The S1 motif domain of polyribonucleotide nucleotidyltransferase from Wigglesworthia glossinidia brevipalpis presents a chemically mixed site. Acidic and basic side chains lie close together on its strands and loops, beside exposed aromatic rings. A binder must cover the nonpolar surface while finding partners for charges of both signs.

Target sequence: NKIYVAKITRISEFGIFACLINNKEGLIHVSKIPYKKFSDINNNFKIGQIISVKVIEIDRYGRIRLSFT

Starting binder, a 126-residue nanobody: QVQLVESGGGLVQAGGSLRLSCAASGRTLDIYTVGWYRQAPGKQRELVAAISSVGGTAYGDFVKGRFTISRGNAKNTVYLQMNSLSVEDTAVYYCAAARDYGEDIREELRKGDLYWGQGTQVTVSS

The predicted pose of the binder on its target:
Amino acid sequence: NKIYVAKITRISEFGIFACLINNKEGLIHVSKIPYKKFSDINNNFKIGQIISVKVIEIDRYGRIRLSFT
Amino acid sequence: QVQLVESGGGLVQAGGSLRLSCAASGRTLDIYTVGWYRQAPGKQRELVAAISSVGGTAYGDFVKGRFTISRGNAKNTVYLQMNSLSVEDTAVYYCAAARDYGEDIREELRKGDLYWGQGTQVTVSS
Repeated sequence: NKIYVAKITRISEFGIFACLINNKEGLIHVSKIPYKKFSDINNNFKIGQIISVKVIEIDRYGRIRLSFT
Repeated sequence: QVQLVESGGGLVQAGGSLRLSCAASGRTLDIYTVGWYRQAPGKQRELVAAISSVGGTAYGDFVKGRFTISRGNAKNTVYLQMNSLSVEDTAVYYCAAARDYGEDIREELRKGDLYWGQGTQVTVSS
């Protein structure tokens, strides 16, 4: 439920990866991003960009699923 | 939370074909990597085929081009087309799903908290 600040670390066919302040990386899955094409995602988001995210779940390996706020 | 039900198994003559279906309820499969596994009596469960949330595929070495995994248009179904079946393919076939975190397809299945179906029996007679 809490909103976190994250920095985009990479953009791939899977979506946007962003690193939280504690250096843990999470994924905003491509199916949950409002742009339909990968090129549109790359045009609207940049590596290093600061975004606001919610943590949706964390698995037993510490992998994080994120969403936009 | 995702619930999986396999179908399409049965008895088939060697050389024949079957198409297995894995239907999801509760959630769609759009953020999941899905794998088909099989287990014959006395053997360990083994990966047959997998498809990532973005359509990448992987196959067990024993498949040798005979099987094809695909996603249905409805985002809630994954299929396994099985051709050129032999007695060695006799097993219970299970589908399983894991959240896709954008890693290698086999790592997603290894690391994931897998949601399993109940299995469907495939029996190949000579």

Residues are numbered sequentially along each chain, not by an antibody scheme, and CDR1 to CDR3 are the nanobody's binding loops. All structures and changes in binding were computed by a model rather than measured.

## Variant 1: R99S and G102L

In CDR3, R99 formed a salt bridge with target E57 near the like-charged R65, while G102 grazed target F14, F17 and L27. Changing them to serine and leucine was predicted to destabilize the complex greatly. No reliable pose emerged, so the lost charge and the added bulk both remained possible causes.

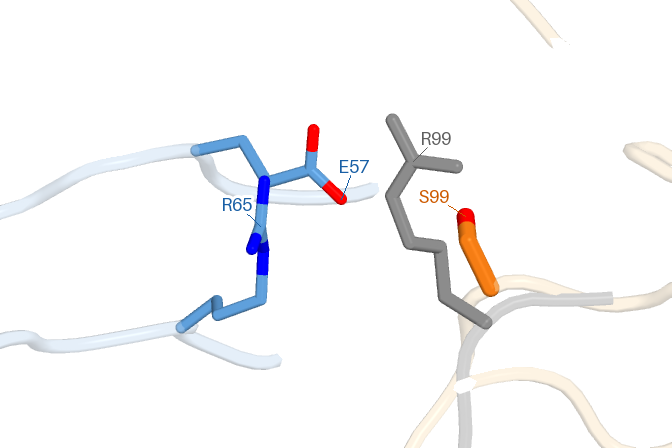
R99S beside target E57 and R65, overlaid on the earlier pose, with the old side chain gray, the new one orange and target residues blue. The close-ups each come from a single predicted structure, whose polar contacts are dashed; the description keeps to bonds found in a majority of the models.

## Variant 2: Y101F and E108Y

CDR3's Y101 hydrogen-bonded to target E57 and lay against D59, R63, I64 and R65, while binder E108 paired with target R63. With phenylalanine and tyrosine in their places, the nanobody was far less likely to bind, by the model. Its placement was uncertain, but removing a hydroxyl and a carboxylate may have cost polar contacts.

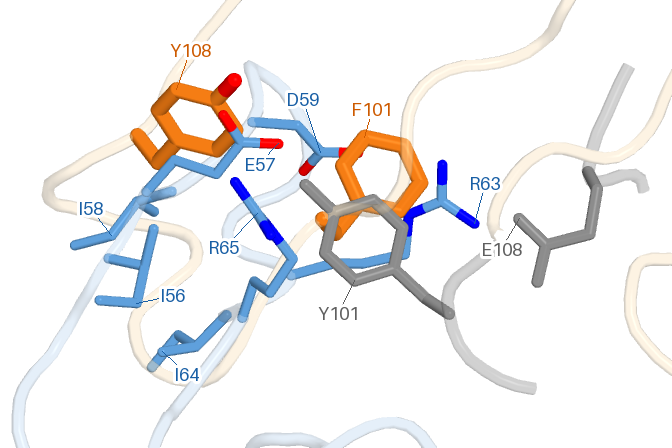
Y101F and E108Y on the earlier pose, with target residues including E57, D59, R63 and R65.

## Variant 3: R99Y and E103T

These CDR3 substitutions replaced residues that formed salt bridges with target E57 and R63, respectively. Predicted binding was essentially unchanged, and the starting design was retained. Y99 rested against target R65 and T103 hydrogen-bonded to target R63, which may have compensated for the lost ion pairs.

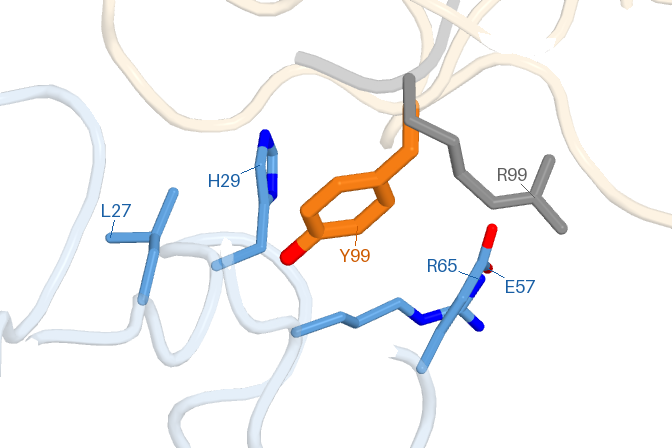
R99Y among target L27, H29, E57 and R65.

## Variant 4: D100F and K111L

In CDR3, D100 lay against target F14, while K111 touched target Y61 and R63 and made a backbone hydrogen bond to R60. Making both hydrophobic was predicted to diminish binding sharply. Without a dependable structure, neither substitution could be singled out.

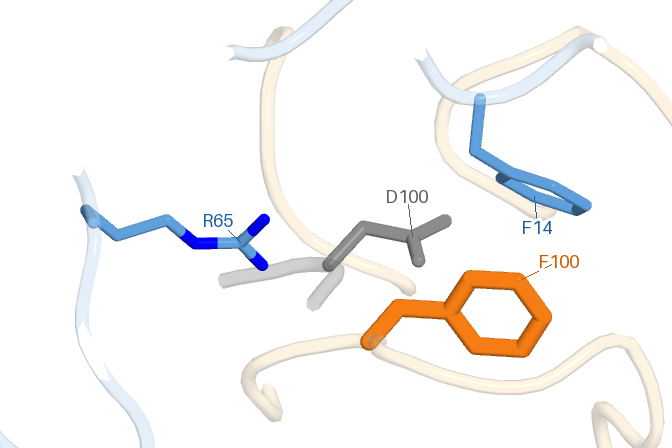
D100F near target F14 and R65.

## Variant 5: K111R

Arginine alone replaced the lysine that contacted target R60, Y61 and R63. Although it preserved the charge, this substitution was predicted to destabilize the complex. R111 still touched Y61 and sat near the positive R63, but the packing on R63 and the backbone bond to R60 disappeared, as did binder Y101's hydrogen bond to target E57. The broader guanidinium group may have shifted the loop.

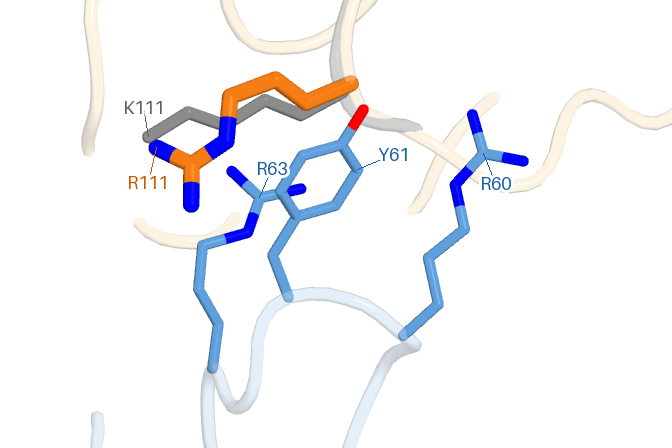
K111R with target R60, Y61 and R63.

## Variant 6: E103W

Tryptophan replaced a glutamate that paired with target R63. The model rated this variant less likely to bind and could not place it with confidence. Since threonine had been tolerated here alongside R99Y, the ring's bulk may have mattered more than the lost charge.

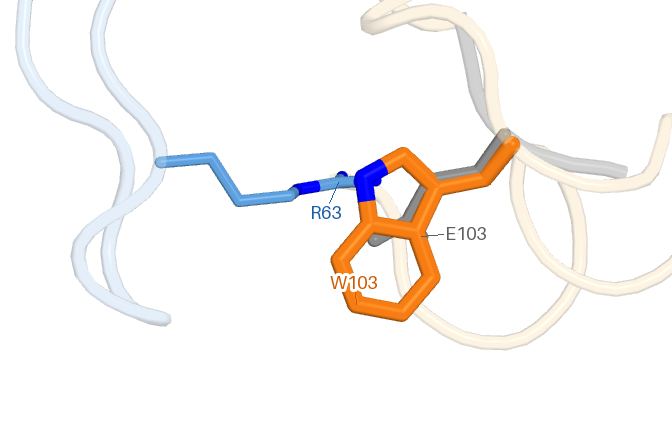
E103W beside target R63.

## Variant 7: G102Y

Tyrosine replaced the glycine that lightly brushed target F14, F17 and L27. Predicted binding fell steeply, and no trustworthy pose remained. An aromatic ring might seem suited to this nonpolar patch, but there may have been no room, or the loop may have needed glycine's backbone freedom.

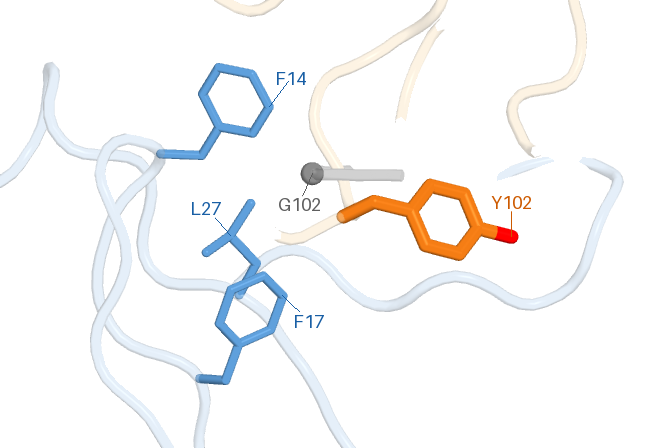
G102Y with target F14, F17 and L27.

## Variant 8: S53F

In CDR2, S53 sat against target H29 and hydrogen-bonded to it. Phenylalanine here was predicted to diminish binding. The new contacts were uncertain, but the ring could not reproduce serine's hydroxyl chemistry and may have crowded the histidine.

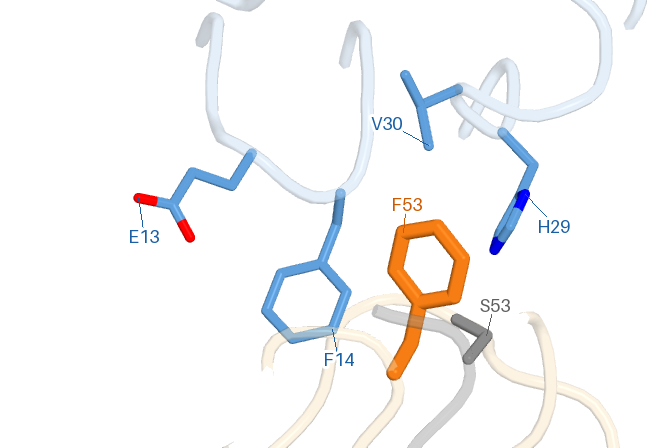
S53F near target E13, F14, H29 and V30.

## Variant 9: R99V and Y101D

Both original residues contacted target E57, and Y101 also covered target D59 and R63 through R65. Valine and aspartate were predicted to destabilize the complex severely. No clear pose resulted, though the shorter side chains plausibly left this surface uncovered.

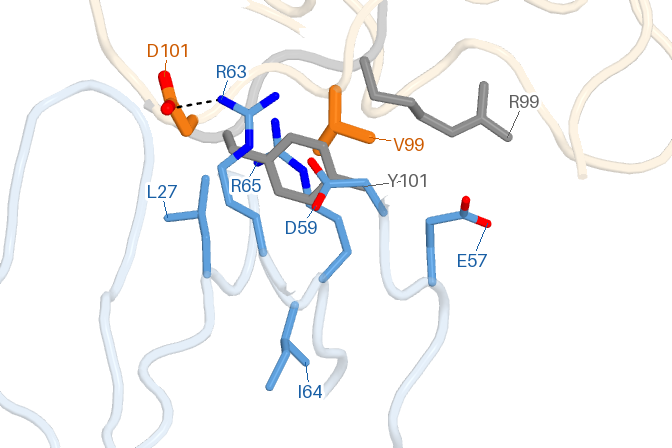
R99V and Y101D with target residues including E57, D59, R63 and R65.

## Variant 10: D30T and R99K

CDR1's D30 touched target S31 and formed a salt bridge with K32, while binder R99 paired with target E57. Threonine and lysine together were predicted to boost binding, and this became the best design so far. T30 only grazed target H29 and S31, whereas K99 kept the E57 bridge, still near target R65. Lysine may have fitted better between those charges, but neither substitution was tested alone.

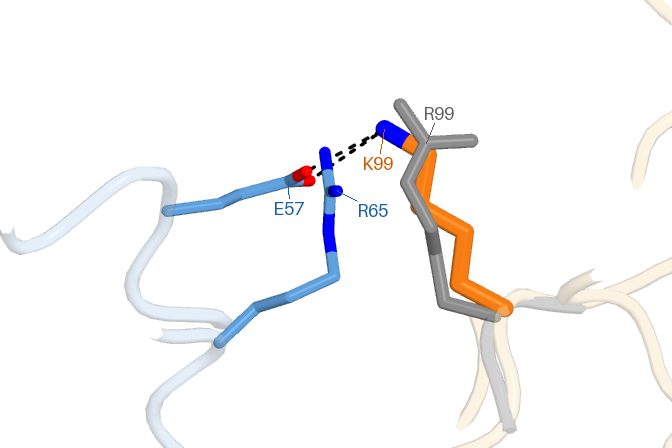
R99K with target E57 and R65.

## Variant 11: S52N and E108S

On this new background, asparagine replaced CDR2's S52, which skimmed target F14, and serine replaced E108, a partner of target R63. The variant was much less likely to bind, by the model, and had no settled pose. Loss of the salt bridge was a plausible cause, though crowding at position 52 was also possible.

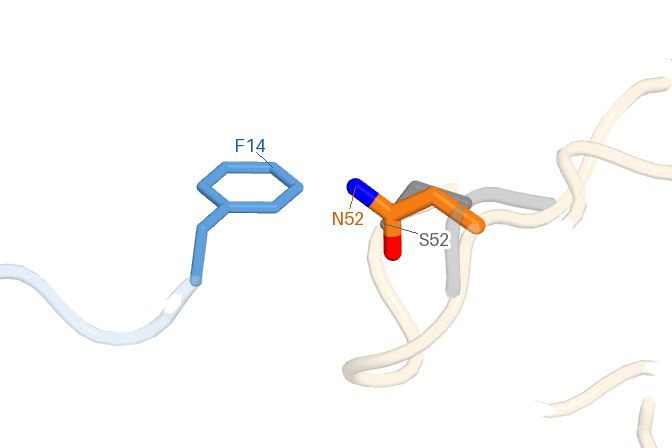
S52N near target F14, superimposed on the earlier pose.

## Variant 12: Y101K and E108D

Lysine replaced the tyrosine lying on target D59 and R63 through R65, and aspartate shortened an acid paired with R63. A large loss of binding was predicted. The geometry was unresolved, but lysine may have been repelled by the arginines, or aspartate may have fallen short of its partner.

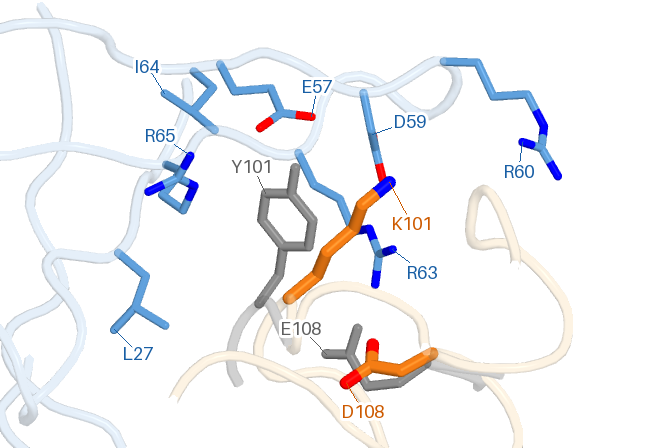
Y101K and E108D on the earlier pose, with target residues including D59, R60, R63 and R65.

## Variant 13: S53T and Y101D

Threonine added a methyl group to the serine bonded to target H29, while aspartate replaced the ring against target D59 and R63 through R65. The pair was predicted to destabilize the complex greatly, leaving no credible pose. The similar result for variant 9 pointed toward Y101D without isolating it.

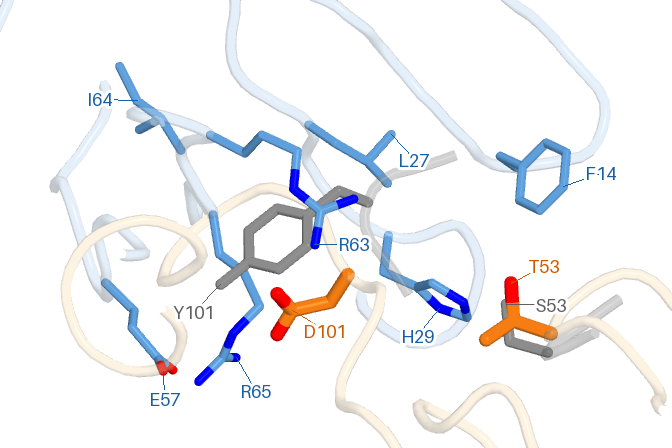
S53T and Y101D on the earlier pose, with target residues including H29, E57, R63 and R65.

## Variant 14: T33V

CDR1's T33 had no persistent contact with the target, and valine exchanged its hydroxyl for a methyl group. This was predicted to stabilize the complex, so V33 joined T30 and K99 in the best design so far. Valine made no steady target contact either, leaving the gain unexplained by the interface.

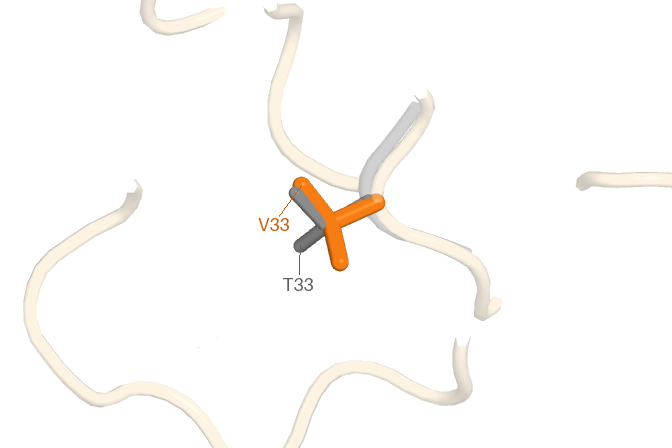
T33V, with no target residue close enough to be drawn.

## Variant 15: V54K and G102Y

CDR2's V54 rested on target E13 and F14, and binder G102 skirted the target's nonpolar patch. Lysine and tyrosine were predicted to diminish binding drastically. The pose was uncertain, but G102Y alone had behaved similarly and could account for the result.

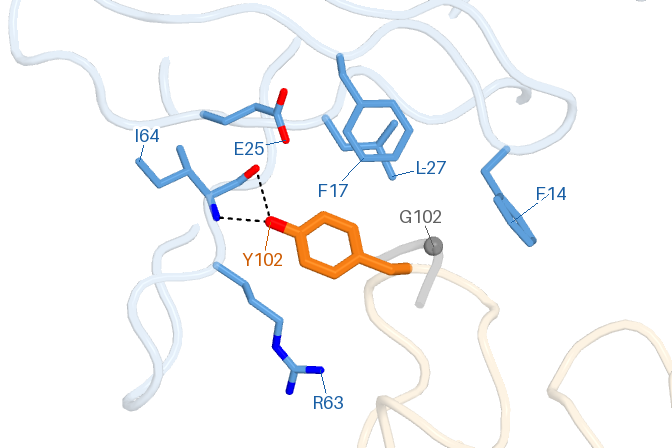
G102Y among target residues including F14, F17 and L27.

## Variant 16: Y101L and D113Y

Leucine replaced the ring covering target D59 and R63 through R65, and tyrosine replaced CDR3's D113, which paired with target R60. By the model, binding became far less likely. No firm pose was available, but either the flat ring or the salt bridge may have been missed.

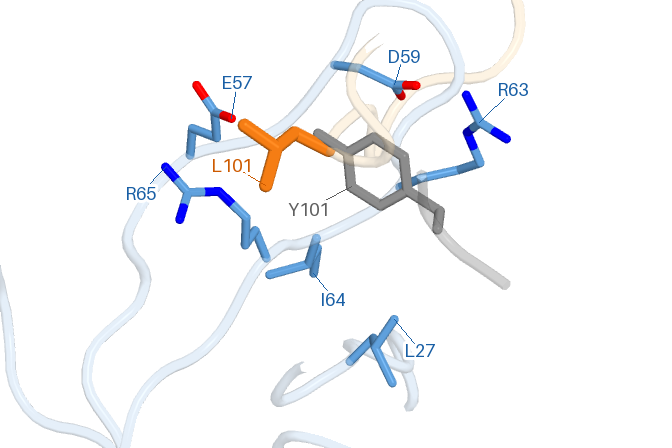
Y101L on the earlier pose, with target residues including D59, R63, I64 and R65.

## Variant 17: K99N and D100I

K99 paired with target E57, and binder D100 leaned on target F14. Asparagine and isoleucine were predicted to destabilize the complex strongly, with no reliable placement. As in variant 4, a hydrophobic residue at position 100 may have disturbed the loop, although the second substitution clouded that inference.

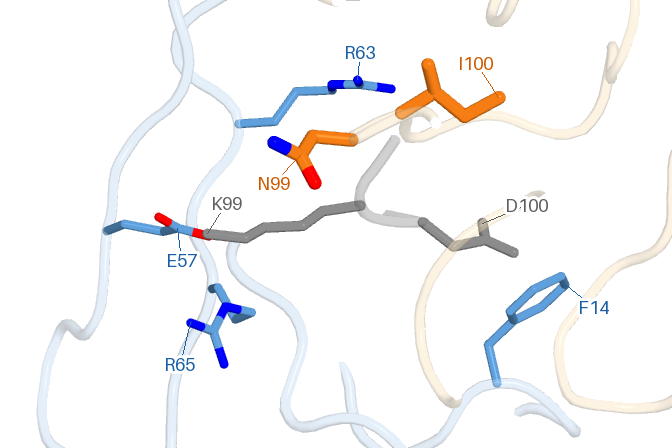
K99N and D100I on the earlier pose, with target F14, E57, R63 and R65.

## Variant 18: T30D and G56R

T30, in slight contact with target H29 and S31, reverted to aspartate, and arginine replaced CDR2's G56, which had no steady target contact. The pair was predicted to boost binding and was kept. D30 regained its contact with S31 and its salt bridge to target K32, while R56 formed a new bridge to target E13. Either or both ion pairs could explain the gain.

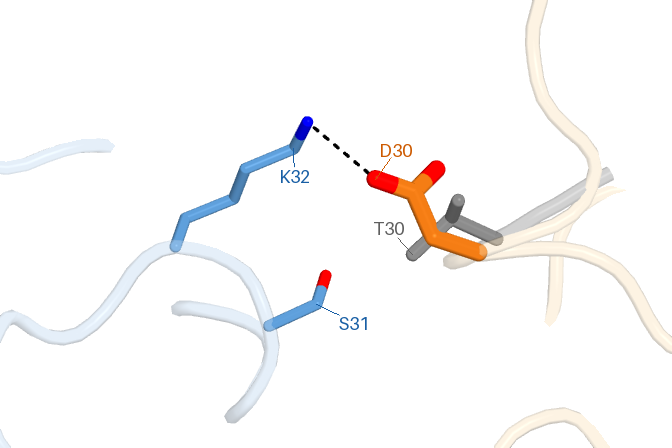
T30D beside target S31 and K32.

## The design and its interface

The best design overall carried T33V, G56R and R99K, and by the model it was far more likely to bind than the starting nanobody.

Final sequence: QVQLVESGGGLVQAGGSLRLSCAASGRTLDIYVVGWYRQAPGKQRELVAAISSVGRTAYGDFVKGRFTISRGNAKNTVYLQMNSLSVEDTAVYYCAAAKDYGEDIREELRKGDLYWGQGTQVTVSS

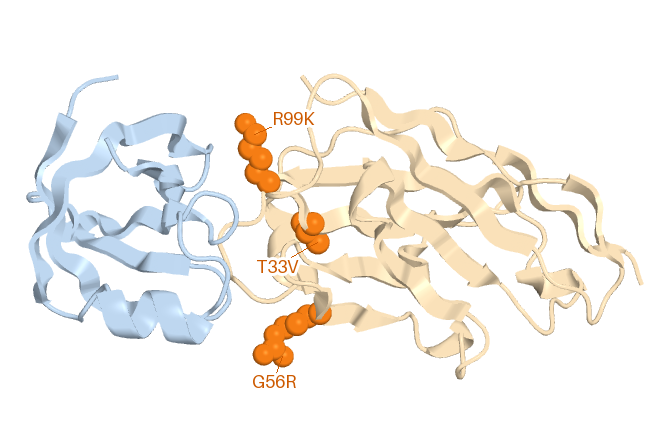
The final complex, with the target pale blue, the binder pale orange and the side chains of V33, R56 and K99 as orange spheres.

The predictions favored a binder that matched this target's charges locally. Binder D30 faced target K32, binder E103 and E108 faced target R63, and binder D113 faced target R60, while the basic R56 and K99 met target E13 and E57. Not every pair was indispensable, since tyrosine at 99 and threonine at 103 were tolerated together.

Between these charges, the favored binder laid Y101 across target D59 and R63 through R65, set I31 and a small, hydrogen-bonding S53 against target H29, and placed V54 and D100 on target F14. The model preferred lysine to arginine at 111 and valine to threonine at 33. The clearest features to avoid were large aromatic side chains at binder positions 53, 102 and 103, especially in place of G102. Every replacement of D100, Y101 or E108 also accompanied a large predicted loss, though always alongside a second substitution.